Researcher: The target is a bacterial uracil-DNA glycosylase-like domain-containing protein.

Target sequence: MPNVRLTILVGSYAQKYYLNHRVERSLTATVSNFDTYLPDYFPLVHPSPLNIGWRKRNPWFEIDVVPVLQSIVRESLL

Starting binder: NPEEKVVQIVMIPGPGAPPFIIEFPSVSKEERELVKEKALEKISKSKLSKEEKKVLKEWIKKAFKAVNN

In silico complex, binder last:
Amino acid sequence: MPNVRLTILVGSYAQKYYLNHRVERSLTATVSNFDTYLPDYFPLVHPSPLNIGWRKRNPWFEIDVVPVLQSIVRESLL
Amino acid sequence: NPEEKVVQIVMIPGPGAPPFIIEFPSVSKEERELVKEKALEKISKSKLSKEEKKVLKEWIKKAFKAVNN
């Protein structure tokens, strides 16, 4: 039986479903506080062109959050 | 029973919809490309919208880029 080391939650519906009461008041707040949901969960925003405005307003996401996600995925799969 | 380490990506496409889940097992370097191809195929065959498929494929690409060094 698989041992799930990390569940990556793409979007607010997935985040609400798995995190329930632990979501912050907004998607931005939940994603910016990603470290509080580790080691079980990692919340993400939608990376599509539809979120270009959000990504311009939140440059920390690509700079600080995505590299940490990549590092954790690597560690979880070793 | 083998202890298979798994990372999963979850999206829920709408209110009341069941979670759509892609699992990534810990496998050898030679098997990682096959796992990625199977994940992309599962997404392509799903009932997800065109936008949802694009999002999940982009996240798989980003996540697995780091694993391959």
């Amino acid at each position: 039986m698989p041992n799930v080391r990390l569940t990556i939650l793409v979007g607010s519906y997935a985040q609400k479903y798995y995190l329930n009461h632990r979501v912050e008041r907004s998607l931005t707040a939940t994603v910016s506080n990603f470290d509080t949901y580790l080691p079980d969960y990692f919340p993400l925003v939608h990376p599509s062109p539809l979120n270009i405005g959000w990504r311009k307003r939140n440059p920390w996401f690509e700079i600080d959050v995505v590299p940490v996600l990549q590092s954790i995925v690597r560690e979880s799969l070793l | 029973n083998p202890e298979e380490k798994v990372v999963q990506i979850v999206m829920i496409p709408g209110p009341g919809a069941p979670p759509f889940i892609i699992e990534f097992p810990s496998v050898s370097k030679e098997e990682r490309e096959l796992v990625k191809e199977k994940a992309l195929e599962k997404i392509s065959k799903s009932k997800l919208s065109k936008e949802e498929k694009k999002v999940l494929k982009e996240w798989i690409k980003k996540a697995f880029k780091a694993v391959n060094n």

Modeller: All structures and outcomes here are computed predictions, not measurements.

Researcher: The first mutant changes binder glutamate 23 to leucine, arginine 32 to tyrosine and tryptophan 59 to tyrosine. Only Trp59, in helix 2, has steady contacts: target Val10, Leu44, Pro47, Phe61, Leu69 and a hydrogen bond to the Val45 backbone. Does predicted binding rise, fall or hold?

Modeller: It holds, so the starting design remains our template, the best so far. Tyr59 keeps those contacts except Leu69, suggesting a smaller aromatic ring can serve. Leu23 and Tyr32 have no steady partners.

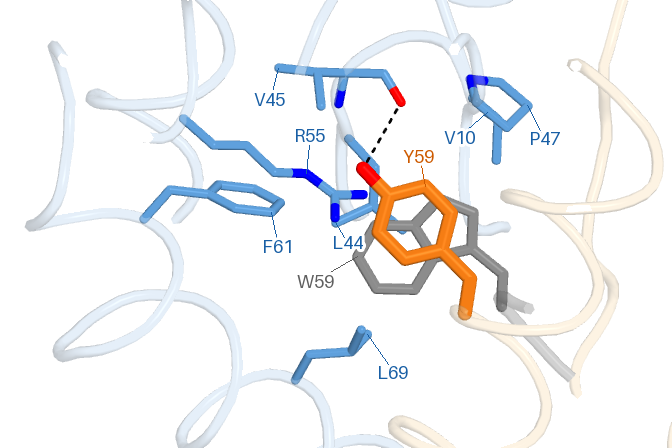
Tryptophan 59 to tyrosine near target Val10, Leu44 and Phe61, with the old side chain gray, the new orange and target residues blue. Throughout, dashed lines are the polar contacts of just the one model drawn; the text counts only contacts that most of the models share.

Researcher: Next come three loop edits: asparagine 1 to tyrosine, isoleucine 12 to leucine and serine 26 to methionine. Asn1 has no steady partner, Ile12 rests against target Tyr13, Ala14 and Tyr17, and Ser26 hydrogen-bonds to the target's Leu77 backbone. Is predicted binding compromised?

Modeller: Yes, severely. The binder has no reliable predicted placement, so contacts cannot explain why. Methionine lacks serine's hydroxyl, but no edit can be singled out.

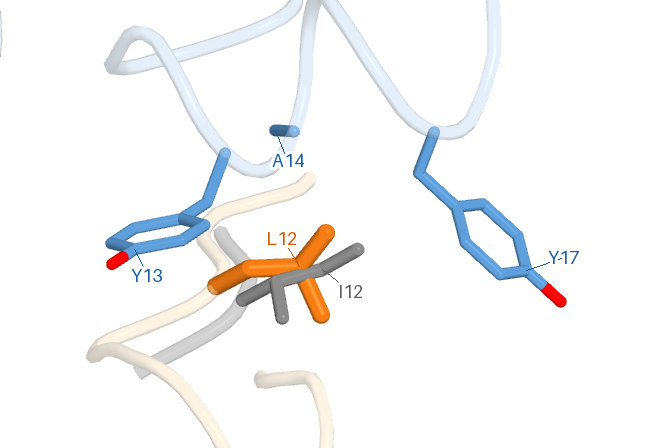
Isoleucine 12 to leucine, with target Tyr13, Ala14 and Tyr17.

Researcher: Take glycine 14 to lysine, valine 55 to threonine and glutamate 58 to tyrosine. Loop residue Gly14 grazes target Tyr13. In helix 2, Val55 meets target His46 and Pro47, while Glu58 brushes Pro47 and Ser48. Is binding expected to be weaker or stronger?

Modeller: Stronger, most likely, and this becomes the template. Thr55, about valine's size, keeps the packing and adds a hydrogen bond to target His46, while Tyr58 settles against Pro47. Both plausibly help; Lys14 remains peripheral.

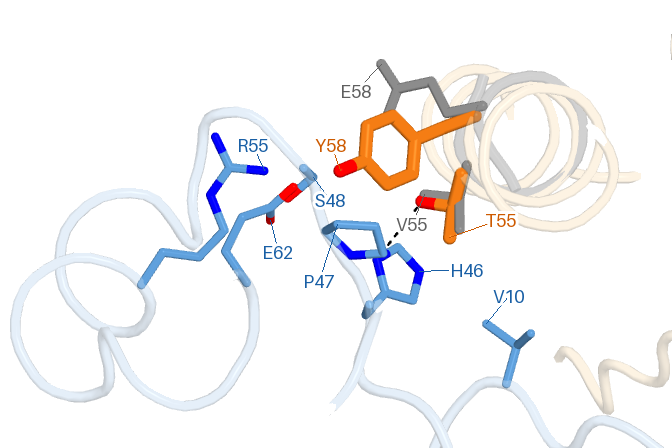
Valine 55 to threonine and glutamate 58 to tyrosine, beside target His46 and Pro47.

Researcher: Consider proline 2 to arginine, valine 10 to phenylalanine and alanine 63 to serine. Pro2 skims target Met1 and Asn3. Binder Val10, in strand 1, pairs with the target backbone and touches Thr7 and Tyr18; Ala63, in helix 2, touches target Leu69. Is the prediction better or worse?

Modeller: Worse. Phe10 additionally reaches target Leu9, Ala14 and Tyr17, but binder Pro19 loses Tyr17, perhaps crowded out. Ser63 puts a polar group against the target's greasy Leu69, and binder Lys62 loses its salt bridge.

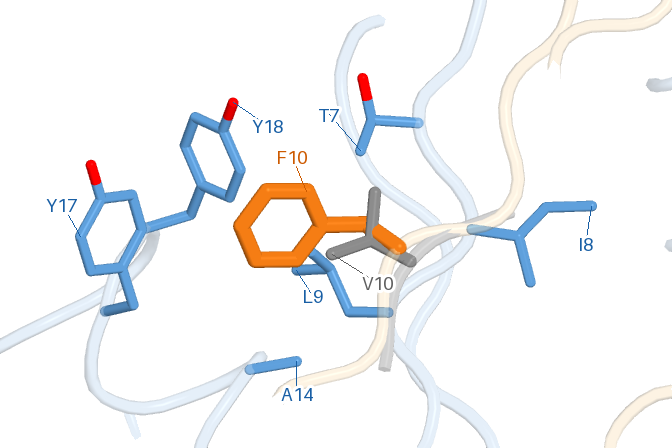
Valine 10 to phenylalanine, near target Leu9, Tyr17 and Tyr18.

Researcher: Now proline 2 to valine, alanine 63 to aspartate and phenylalanine 64 to methionine. Pro2 and Ala63 sit as before, and Phe64 lies against target Val73 and Leu77. What happens to predicted binding?

Modeller: It falls. Asp63 leaves target Leu69, only grazing Gln70, and neither Met64 nor Val2 holds a steady contact. Losing hydrophobic cover on this target helix is a likely cost.

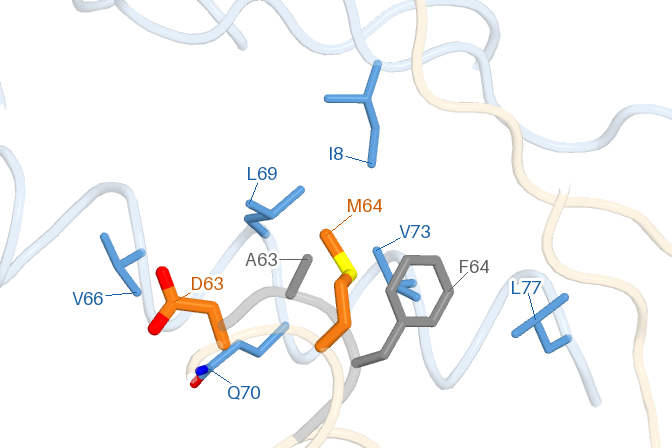
Alanine 63 to aspartate and phenylalanine 64 to methionine, facing target Leu69, Val73 and Leu77.

Researcher: In strand 1, take lysine 5 to aspartate, valine 6 to tyrosine and valine 7 to methionine. Lys5 lies near the target's like-charged Arg5 and hydrogen-bonds to its Leu78 backbone. Val6 touches target Pro2; Val7 touches Leu6, Ile8 and Leu77. Does this compromise modelled binding?

Modeller: Yes. Asp5 gains a salt bridge to target Arg5 and Tyr6 reaches Val4, but the Leu78 bond goes, and both Met7 and Ser26 lose Leu77. Holding the target's tail may matter more than matching charges.

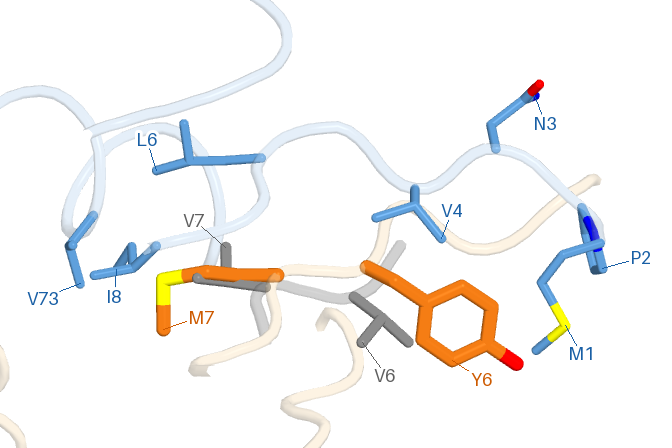
Valine 6 to tyrosine and valine 7 to methionine, near target Pro2, Val4, Leu6 and Ile8.

Researcher: What about asparagine 1 to glutamine, methionine 11 to histidine and glutamate 23 to lysine? Met11 ends strand 1 against target Val10; the others only brush target Asn3 and Pro2. Weaker or stronger in the prediction?

Modeller: Probably neither, so the template stays. His11 hydrogen-bonds to the target's Val10 backbone and touches His46, while binder Tyr58 and Trp59 lose Pro47. Gains and losses may cancel.

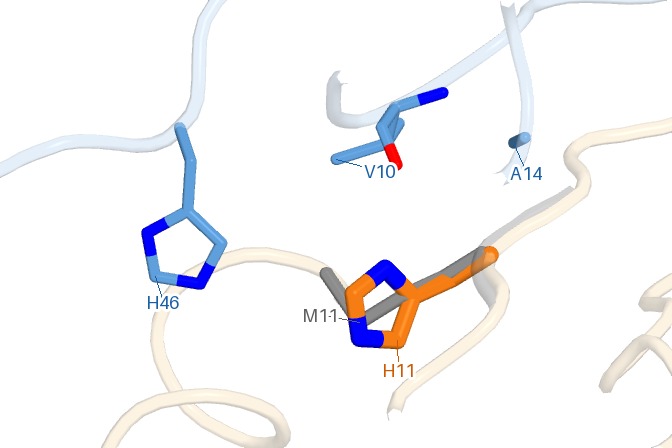
Methionine 11 to histidine, with target Val10 and His46.

Researcher: Next are tryptophan 59 to tyrosine, lysine 62 to valine and alanine 66 to glycine. Trp59 occupies its hydrophobic site, now including target Val66. Lys62, in helix 2, touches that valine and forms a salt bridge with target Glu62. Loop residue Ala66 grazes target Arg74. Is predicted binding better or worse?

Modeller: Better, giving a new template. Tyr59 keeps its hydrogen bond and trades target Pro47, Val66 and Leu69 for Val45 and Pro49. Val62 stays against target Val66 without the salt bridge, and Gly66 remains marginal. Binder Leu56 gains target Val10, and Tyr58 shifts to Pro49. The helix may seat better, though tyrosine 59 brought no gain in its earlier combination.

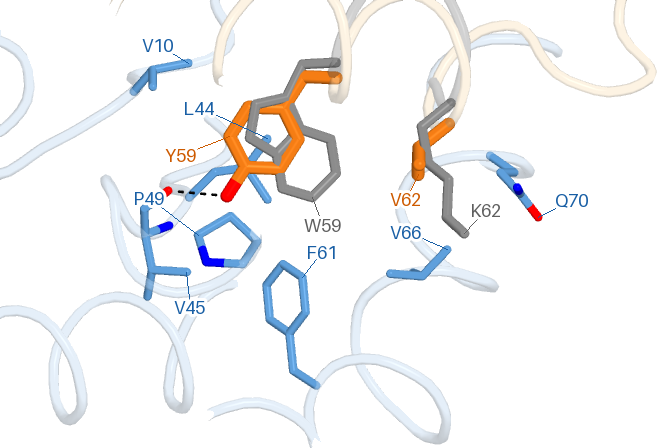
Tryptophan 59 to tyrosine and lysine 62 to valine, near target Val45, Pro49, Phe61 and Val66.

Researcher: Suppose we change lysine 14 to glycine, tyrosine 59 to tryptophan and valine 62 to lysine. Lys14 skims target Tyr13, and the other two sit as just described. Does expected binding rise, fall or hold?

Modeller: It falls. The salt bridge to target Glu62 returns, and Trp59 regains Pro47 and Leu69. However, binder Thr55 loses its bond to target His46, and Leu56 loses target Val10. The larger ring may displace its neighbours.

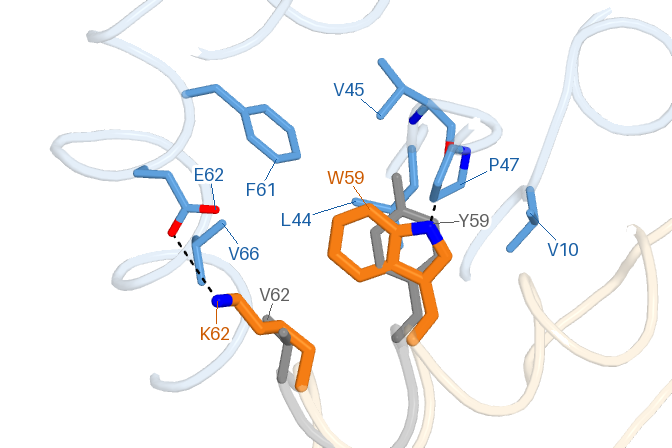
Tyrosine 59 to tryptophan and valine 62 to lysine, near target Pro47, Phe61 and Glu62.

Researcher: Take glutamate 4 to leucine, isoleucine 9 to leucine and glutamate 52 to valine. Glu4 makes a backbone bond with target Asn3, Ile9 in strand 1 touches target Ile8, and Glu52 in helix 2 touches target His46. Is predicted binding compromised?

Modeller: No, it matches the template, which stays. Leu9 adds target Val10 and Val52 still meets His46, but Leu4 loses the backbone bond and binder Gln8 its bond to target Thr7. These changes may offset each other.

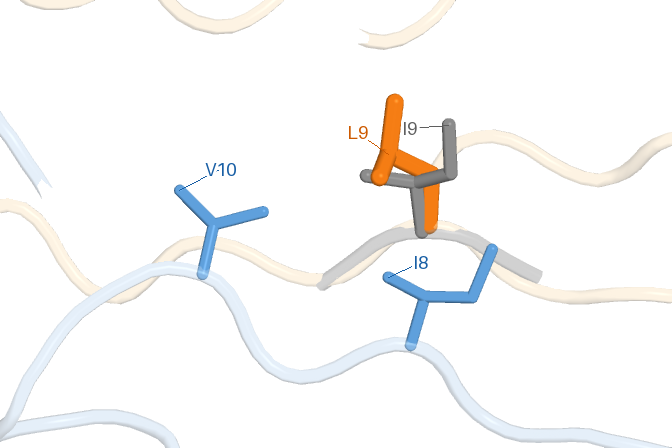
Isoleucine 9 to leucine, beside target Ile8 and Val10.

Researcher: Now lysine 5 to arginine, glutamate 23 to glutamine and glutamate 52 to asparagine. Lys5 holds target Leu78, Glu23 grazes target Pro2, and Glu52 meets target His46. Would modelled binding be weaker or stronger?

Modeller: Roughly equal, so nothing carries forward. Arginine, also long and positive, preserves the bond to target Leu78. Asn52 hydrogen-bonds to target His46 without evident benefit, and Gln23 stays peripheral.

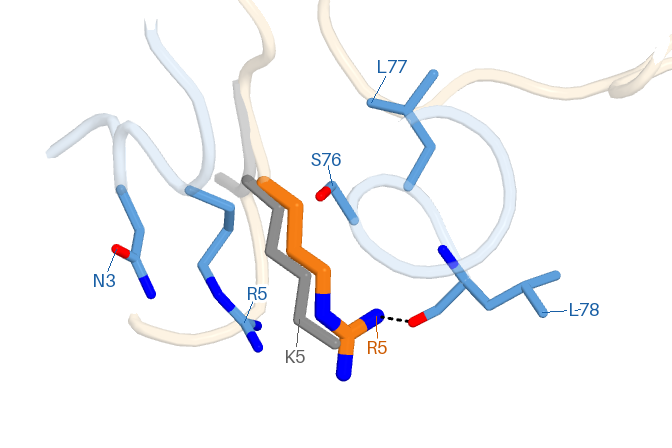
Lysine 5 to arginine, near target Arg5 and Leu78.

Researcher: Along strand 1, consider lysine 5 to tyrosine, glutamine 8 to alanine and valine 10 to threonine. Lys5 holds target Leu78, Gln8 touches target Val4 and hydrogen-bonds to Thr7, and binder Val10 meets target Tyr18. Better or worse, as predicted?

Modeller: Worse. Backbone pairing survives at binder positions 8 and 10, and Thr10 adds target Leu9. But Tyr5 releases target Leu78, and Ala8 loses Val4 and the Thr7 bond. Backbone pairing probably needs side-chain support.

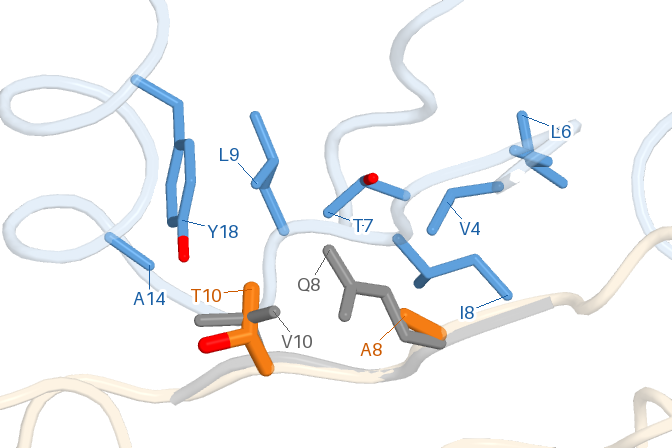
Valine 10 to threonine and glutamine 8 to alanine, near target Val4, Thr7, Leu9 and Tyr18.

Researcher: Next come isoleucine 12 to leucine, leucine 56 to histidine and alanine 63 to phenylalanine. Ile12 meets target Tyr13, Ala14 and Tyr17, Leu56 in helix 2 meets target Val10, and Ala63 meets target Leu69. Which way does predicted binding go?

Modeller: Down. Leu12 keeps isoleucine's contacts, but the more polar His56 loses target Val10. Phe63 moves onto target Val73 and Leu77 while binder Phe64 loses Val73, suggesting the rings compete.

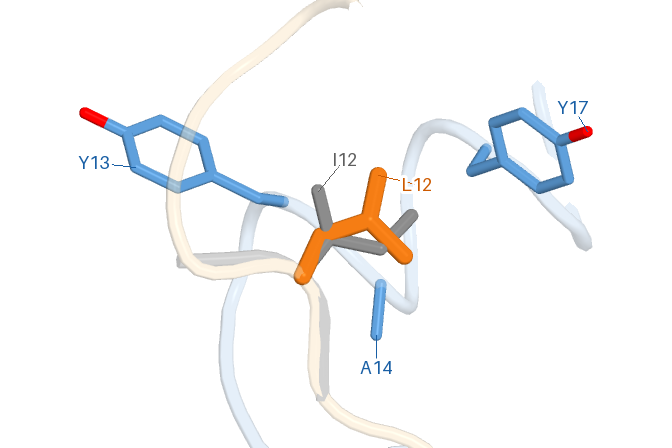
Isoleucine 12 to leucine, against target Tyr13, Ala14 and Tyr17.

Researcher: Take lysine 5 to arginine, tyrosine 59 to tryptophan and lysine 65 to proline. Lys5 holds target Leu78, Tyr59 sits among target Leu44, Pro49 and Phe61, and loop residue Lys65 brushes target Gln70 and Arg74. Does this compromise expected binding?

Modeller: Yes. The new arginine keeps its hold, and Trp59 reaches target Val66 and Leu69, but binder Glu51, Leu56 and Val62 lose packing. Tryptophan may shift the helix, or Pro65, still marginal, may strain the backbone just beyond it.

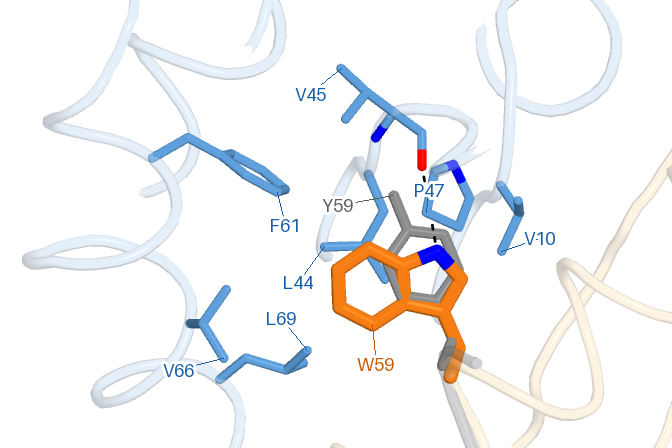
Tyrosine 59 to tryptophan, among target Leu44, Phe61, Val66 and Leu69.

Researcher: What about lysine 14 to methionine, glutamate 52 to lysine and tyrosine 59 to arginine? Lys14 grazes target Tyr13, Glu52 touches target His46, and Tyr59 fills the hydrophobic site. Is the prediction weaker or stronger?

Modeller: Much weaker, most likely. Arg59 retains the bond to target Val45, but places a charge among Val10, Leu44 and Phe61, which is probably costly. Lys52 hardly reaches target His46, and Thr55 loses its bond there. Met14 stays peripheral.

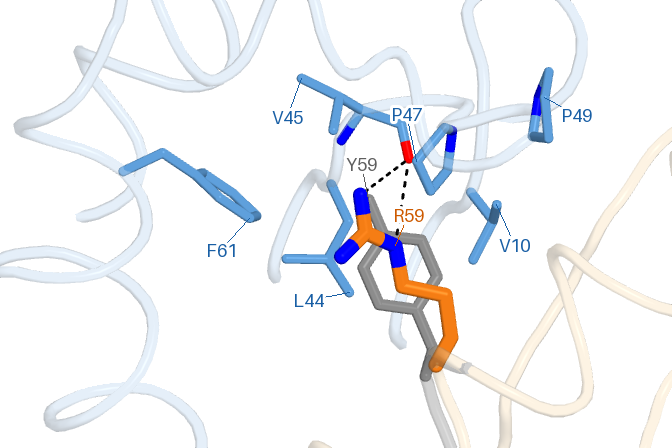
Tyrosine 59 to arginine, among target Val10, Leu44 and Phe61.

Researcher: Consider lysine 5 to isoleucine, glutamate 51 to glutamine and tyrosine 59 to tryptophan. Lys5 bonds to target Leu78, Glu51 in helix 2 touches target Pro47, and Tyr59 bonds to target Val45. Is modelled binding better or worse?

Modeller: Worse. Both hydrogen bonds vanish, and Gln51 only skims target Pro47. Binder Leu56 again loses target Val10, as in each mutant restoring tryptophan. That suggests tyrosine suits this template, though the edit never appears alone.

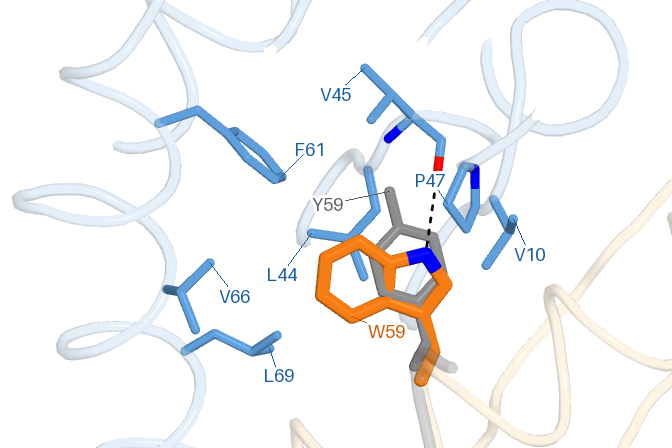
Tyrosine 59 to tryptophan, near target Val10, Val45 and Phe61.

Researcher: Which design is best overall?

Modeller: The template carrying Lys14, Thr55, Tyr58, Tyr59, Val62 and Gly66. It has a confident interface and is predicted to bind far better than the start.

Final sequence: NPEEKVVQIVMIPKPGAPPFIIEFPSVSKEERELVKEKALEKISKSKLSKEEKKTLKYYIKVAFKGVNN

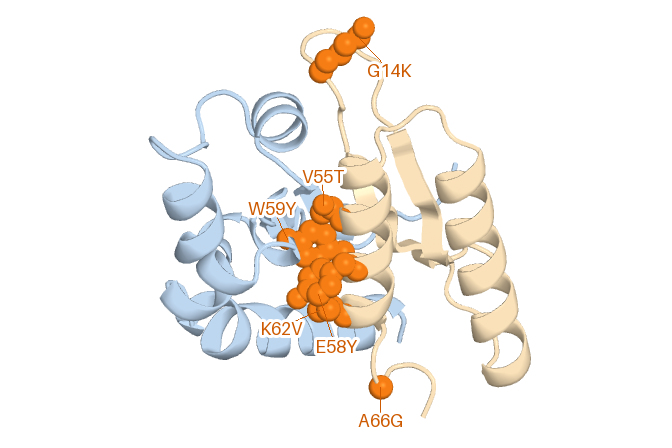
The final complex, target pale blue and binder pale orange, with side chains that differ from the start as orange spheres.

Researcher: What does this target want from a binder?

Modeller: The predictions favor backbone pairing from binder residues 4 to 10, supported by lysine or arginine at 5 for target Leu78 and Gln8 for target Thr7. Binder Val7 and Ser26 hold target Leu77, while Ile12 covers target Tyr13 and Tyr17.

On helix 2, they favor Thr55 bonding to target His46, Tyr58 against target Pro49, and Tyr59 combining aromatic packing with a bond to the target's Val45 backbone. Nonpolar Leu56, Val62, small Ala63 and Phe64 complete the surface.

With edits always grouped, the cautions are inferences: avoid charge at 59, polarity at 56, polarity or bulk at 63, a large ring at 10, and salt bridges gained at the expense of neighbouring contacts.